The site on this DUF3606 domain-containing protein, from an unclassified Mesorhizobium, posed a problem of mixed chemistry. Its helices displayed aromatic and aliphatic side chains alongside glutamates and arginines, so an antibody Fv had to cover a greasy surface while accommodating the charges around it. All structures described here were computed rather than measured, as was every judgment of whether a mutation strengthened, weakened or preserved binding.

Target sequence: MQLPSTSLGYPYDVEAFGEKHGISREAAEVILHTNGPSRQKCDSAARSFVDFRNLREATVKPPAPSIK

Starting Fv: VH: EVQLVQSGAEVKKPGSSVKVSCKASGGIFILDRISWVRQAPGQGLEWMGGIILFFDKTNYAQKFQGRVTITADESTSTAYMELSSLRSEDTAVYYCAREDLKHPDISPSWGQGTLVTVSS VL: NFMLTQPHSVSESPGKTVTISCTRSSGSIGYFNVYWYQQRPGSAPTTVIYRNNKRPSGVPDRFSGSIDSSSNSASLTISGLKTEDEADYYCQSYDISLTYYVFGGGTKLTVL

Antibody residues carry the prefix H: or L: for the heavy or light chain and are numbered sequentially along each chain. Residues without a prefix belong to the target.

In the starting model, CDR-H1 and CDR-H2 covered V30, I31, F49 and F52, while the framework residue H:E74 formed a salt bridge with R56. CDR-H3 reached from I23 and S24 to R53 and E57. The light chain met L8, R25 and E29 and gathered hydrogen bonds around E26. This Fv was the initial working design, meaning the best so far, from which each variant was made and against which it was judged.

Step 1 introduced H:F55M in CDR-H2, and predicted binding was reduced. The phenylalanine had rested against V30, I31 and F49, whereas the methionine variant could not be placed reliably on the target. Methionine is hydrophobic too, but its flexible chain probably substituted poorly for a broad, rigid ring.

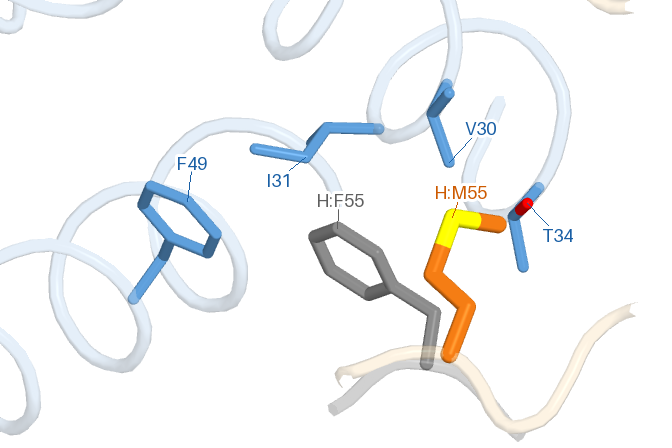
H:F55M overlaid on the earlier pose near V30, I31, T34 and F49, with the old side chain gray, the new one orange and target residues blue. Dashes in these pictures mark polar contacts in a single prediction; the text counts only contacts that most of the models share.

Step 2 tried H:F55I at the same position, which was also predicted to be deleterious. No dependable pose emerged to show what became of the contacts with V30, I31 and F49. Since a branched side chain had fallen short as well, the patch seemed to call for aromatic size and shape beyond simple hydrophobicity.

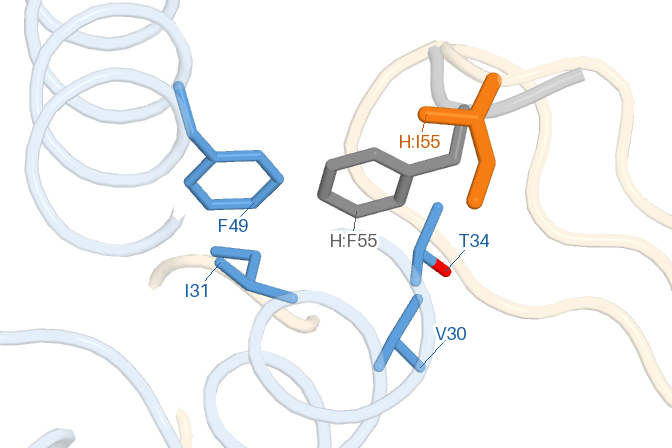
H:F55I overlaid on the earlier pose, beside V30, I31, T34 and F49.

In step 3, L:S97M in CDR-L3 greatly improved predicted binding. Serine had only grazed Y10, E29 and H33. Methionine lay against V30 and H33, and a backbone hydrogen bond to E29 appeared. Elsewhere, L:Y31 gained a hydrogen bond to E29 and H:H103 settled against E57, while L:L98 lost its contact with E29. Added nonpolar contact and a better seated loop may both have contributed. This variant became the working design.

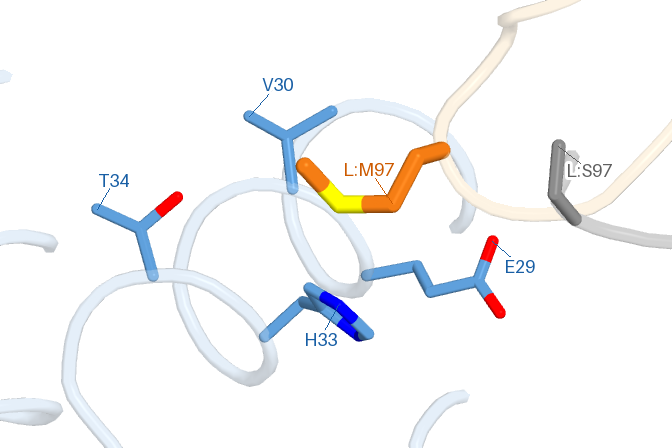
L:S97M near E29, V30, H33 and T34, with the old binder overlaid on the new pose.

Step 4 combined H:L31F, H:K102L and L:F32Y, and predicted binding was sharply reduced. H:L31 in CDR-H1 had nestled among F49, F52 and R53. H:K102 in CDR-H3 had touched F49 and R53, with a backbone hydrogen bond to the latter, while L:F32 in CDR-L1 had scarcely reached R25. The variant's placement was uncertain, and this step alone could not apportion the loss.

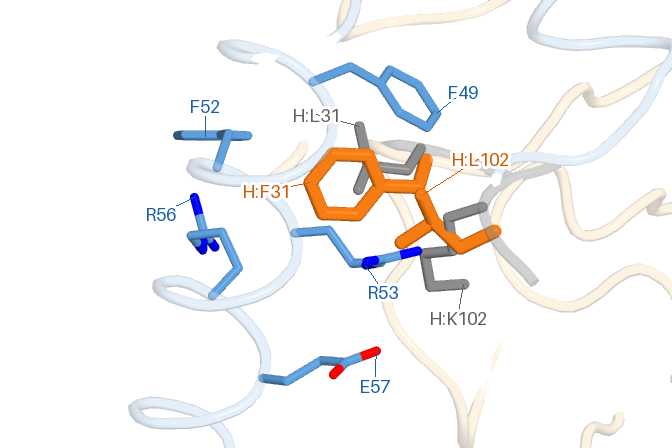
H:K102L and H:L31F with F49, F52, R53, R56 and E57.

The mutation in step 5, H:F54L in CDR-H2, was predicted to be strongly deleterious. The original ring had formed an aromatic cluster with F49 and F52, and with leucine no convincing complex was obtained. The smaller, nonplanar side chain presumably could not reproduce that packing between rings.

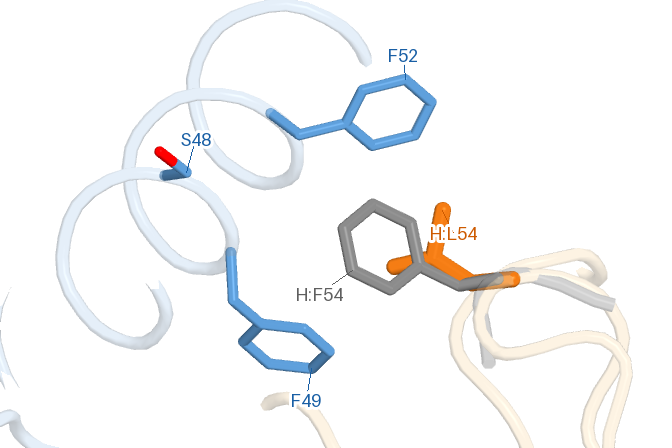
H:F54L beside S48, F49 and F52.

Step 6 made L:Y35F in CDR-L1, and predicted binding improved. Removing the hydroxyl eliminated a hydrogen bond to E26 and left the ring in only marginal contact with it, so the contacts did not explain the gain. One possibility is that E26, which had other partners, did not repay the cost of stripping water from this hydroxyl. The mutation joined L:S97M in the working design.

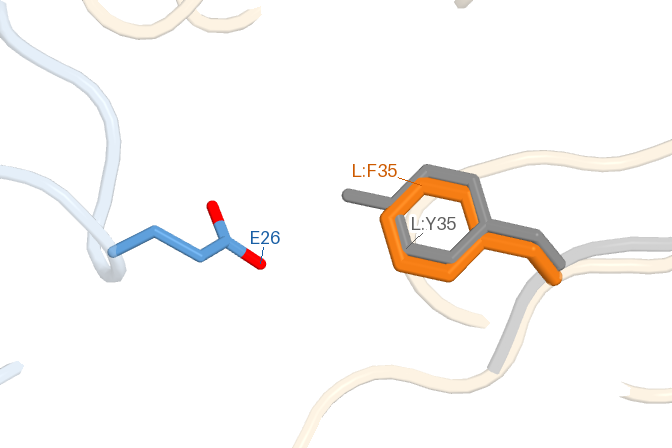
L:Y35F next to E26.

With L:Y31Q in CDR-L1, step 7 reduced predicted binding. Tyrosine had leaned on L8 and hydrogen-bonded to E29, in addition to making a backbone hydrogen bond to R25. Glutamine kept only the backbone bond. Although it can donate hydrogen bonds, it apparently lacked the reach and flat surface needed for the other two interactions.

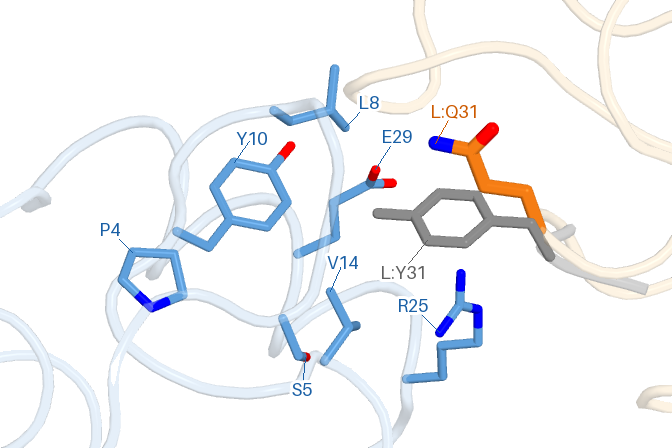
L:Y31Q among target residues including L8, V14, R25 and E29.

Step 8 tested H:L31F alone, and predicted binding was greatly reduced. Leucine's fit against F49, F52 and R53 gave way to an unreliable pose, suggesting that a phenyl ring was too bulky or the wrong shape there. This mutation could have accounted for the loss in step 4, although that did not establish its two companions as harmless.

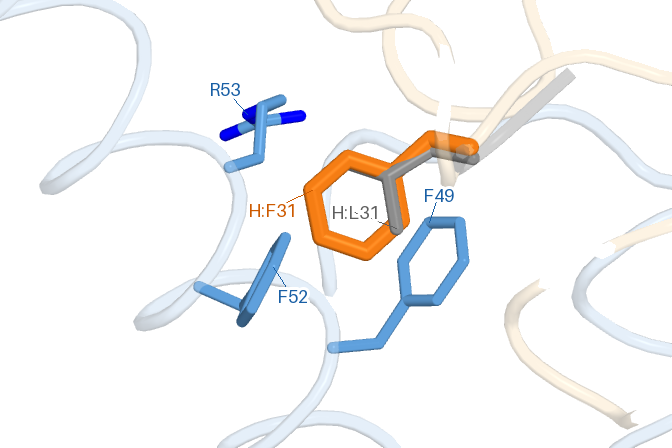
H:L31F overlaid on the earlier pose, with F49, F52 and R53.

Step 9 brought together L:Y31V, L:R51N and L:Y94F, a set predicted to be highly deleterious. Valine retained the backbone bond to R25 but lost L8 and E29. In CDR-L2, asparagine gave up the salt bridge that L:R51 made with E26 in the working design. In CDR-L3, phenylalanine still touched E26 but lacked the tyrosine's hydrogen bonds to R25 and E26. The bond from L:N33 to E26 also vanished, as did the hold of L:M97 on E29 and V30. Leaving E26 short of polar partners was a plausible cause, though no single mutation could be blamed.

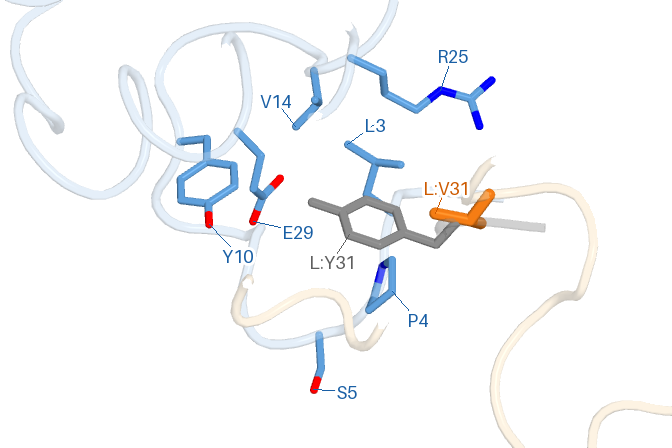
L:Y31V with nearby target residues including Y10, V14, R25 and E29.

Step 10, L:Y94H in CDR-L3, severely reduced predicted binding. Tyrosine had lain against E26 and hydrogen-bonded to both it and R25, while the histidine variant had no trustworthy pose. The shorter ring probably could not put a polar group where the hydroxyl had been.

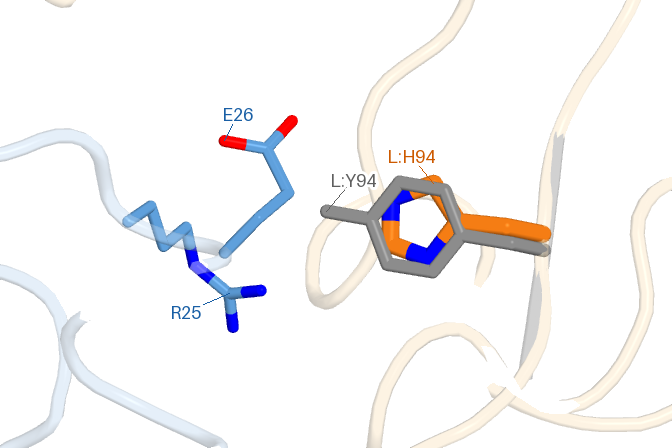
L:Y94H beside R25 and E26.

In step 11, H:F55L, H:P104T and L:I29T together lowered predicted binding by a wide margin. They replaced the ring covering V30, I31 and F49, a CDR-H3 proline touching I23, and a CDR-L1 residue with no persistent target contact. The resulting complex was too uncertain to interpret. The outcome agreed with the earlier losses at H:F55, but altered loop shapes could also have mattered.

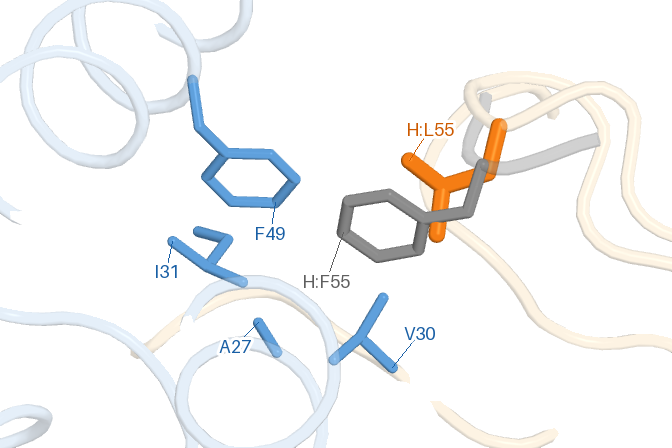
H:F55L with A27, V30, I31 and F49.

Step 12 placed L:I96R in CDR-L3 and was predicted to be markedly deleterious. Isoleucine had packed against L8, which arginine merely brushed. L:L98 regained contact with E29, but L:M97 lost its backbone bond to E29 and its packing with V30, and L:N33 lost its bond to E26. The long, charged side chain appeared to unsettle the light chain's fit, despite the acidic residues in this region.

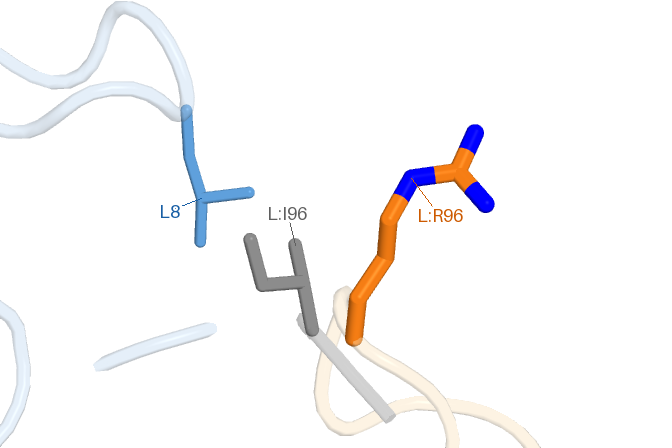
L:I96R near L8, with the old binder overlaid on the new pose.

Step 13 made L:L98K in the same loop, and predicted binding again fell steeply. In the working design the leucine rested on E26, whereas lysine found no lasting partner on the target. L:M97 lost its contacts with E29 and V30, and H:H103 its packing against E57. Putting a positive charge near a glutamate had produced no salt bridge, perhaps because the position favored nonpolar support for the loop.

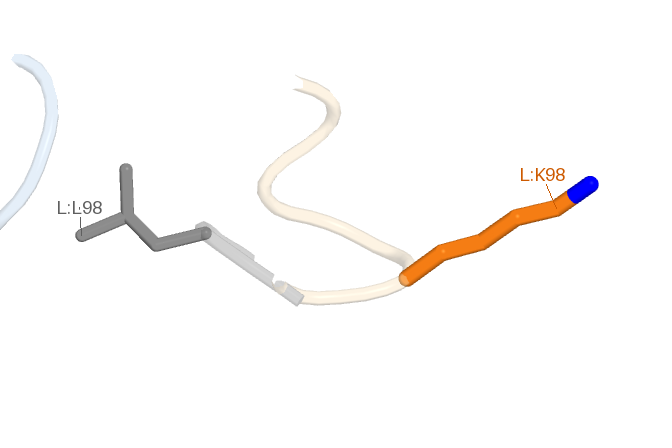
L:L98K with the old binder overlaid on the new pose and no target residue close enough to be drawn.

Step 14 combined H:L31M, L:Y94H and L:M97L, which reduced predicted binding. H:M31 preserved the contacts with F49, F52 and R53. L:L97 kept the backbone bond to E29 and the contact with H33, but packed against E29 in place of V30. L:H94 lost the hydrogen bonds to R25 and E26. New contacts joined H:I28 to R53, H:F55 to A27 and L:I96 to E29, while H:H103 lost its packing with E57. Step 10 made the histidine the likeliest liability, although why the penalty was milder here remained unclear.

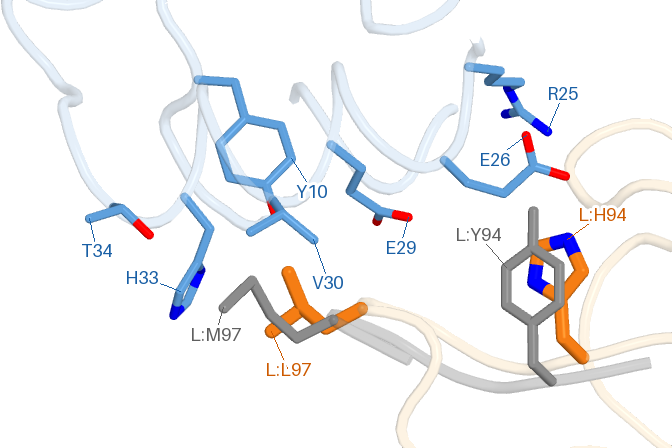
L:M97L and L:Y94H with target residues including R25, E26, E29, V30 and H33.

Step 15 combined H:H103Y, L:I96S and L:M97G, which improved predicted binding. In CDR-H3, tyrosine kept the histidine's packing with R53 and E57 and its hydrogen bond to E57. In CDR-L3, serine traded packing on L8 for glancing contacts, and glycine gave up V30 and H33 while retaining the backbone bond to E29. H:K57 now reached V30 and H:I28 reached R53, but H:P104 left I23.

The larger ring or a less crowded CDR-L3 might have helped, but none of the mutations was tested alone. The result did suggest that the backbone bond, shared by methionine and glycine, mattered more than a large side chain at this position. All three mutations entered the working design.

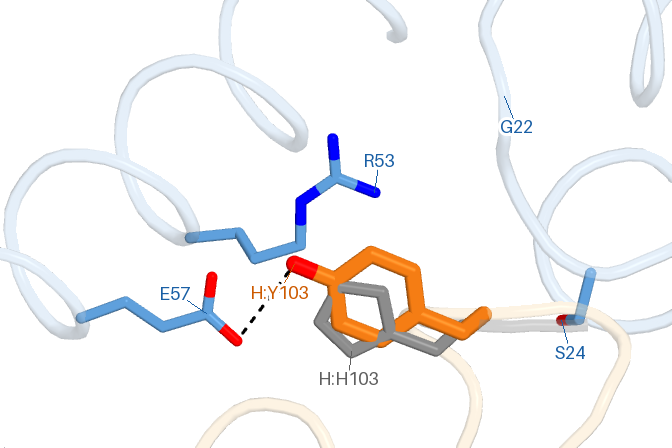
H:H103Y with G22, S24, R53 and E57.

In step 16, L:F32D in CDR-L1 was predicted to be roughly neutral. Phenylalanine had only skimmed R25 and E29, and aspartate brought a like charge close to E29. Meanwhile H:L101 gained packing with E26, L:Y94 gained a hydrogen bond to R25, and H:I28 lost R53. These effects may have offset one another, or water may have screened the repulsion. The mutation was not carried forward.

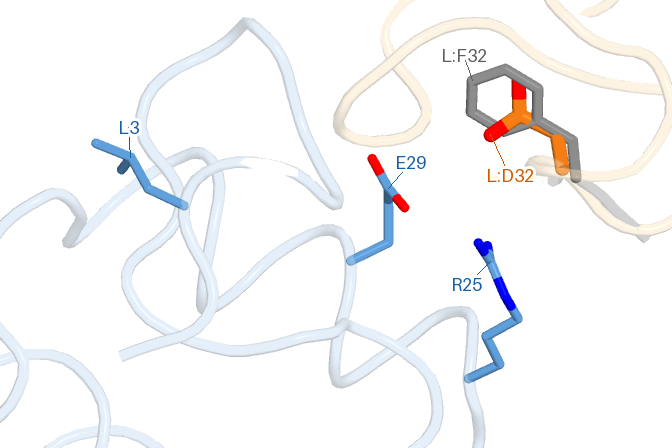
L:F32D near L3, R25 and E29.

Step 17 introduced H:D100N in CDR-H3, and predicted binding was greatly reduced. Both aspartate and asparagine made only faint contact with S24, so the interface offered no explanation. The carboxylate may have helped to hold the loop in shape from within the antibody. The working design stayed as it was.

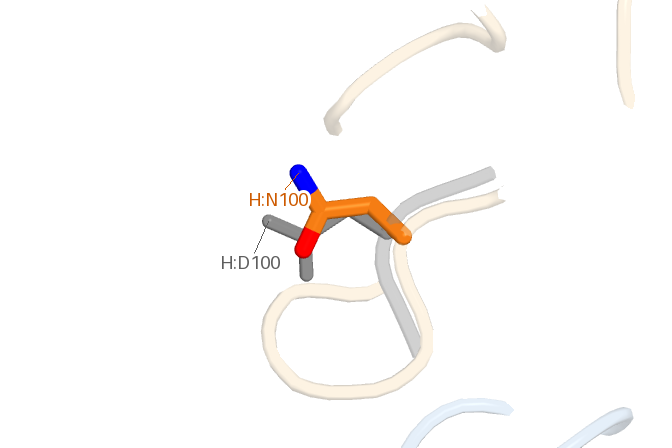
H:D100N, with no target residue near enough to be drawn.

The best design overall was the one from step 15, which differed from the start by H:H103Y, L:Y35F, L:I96S and L:S97G. Its predicted binding was much improved over the starting Fv, and its interface was modelled with confidence.

Final Fv: VH: EVQLVQSGAEVKKPGSSVKVSCKASGGIFILDRISWVRQAPGQGLEWMGGIILFFDKTNYAQKFQGRVTITADESTSTAYMELSSLRSEDTAVYYCAREDLKYPDISPSWGQGTLVTVSS VL: NFMLTQPHSVSESPGKTVTISCTRSSGSIGYFNVFWYQQRPGSAPTTVIYRNNKRPSGVPDRFSGSIDSSSNSASLTISGLKTEDEADYYCQSYDSGLTYYVFGGGTKLTVL

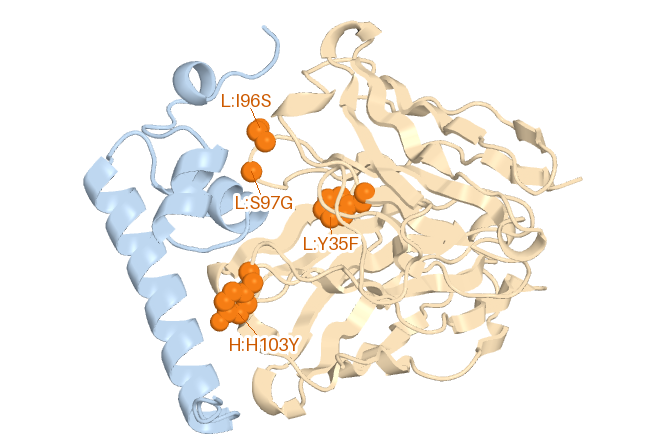
The final complex, with the target pale blue, the binder pale orange and the side chains that differ from the start as orange spheres.

On the hydrophobic face formed by V30, I31, F49 and F52, the predictions favored phenylalanines at H:54 and H:55 over every aliphatic replacement tried. At H:31 they favored leucine over an aromatic ring. Beside this patch, the preferred design set H:Y103 against R53 and E57, paired H:E74 with R56 and bonded the backbone of H:L101 to S24.

On the polar side, the predictions favored surrounding E26 with L:N33, L:R51 and L:Y94, with phenylalanine rather than tyrosine at L:35. They also favored tyrosine at L:31, leucine at L:98 and a backbone hydrogen bond from L:97 to E29, with small residues at L:96 and L:97 doing best in the company of H:Y103. L:32 tolerated a change from aromatic to acidic. The changes to avoid, on these predictions, were positive charges at L:96 or L:98, removal of several E26 partners at once, and neutralizing H:D100, however little it appeared to touch the target.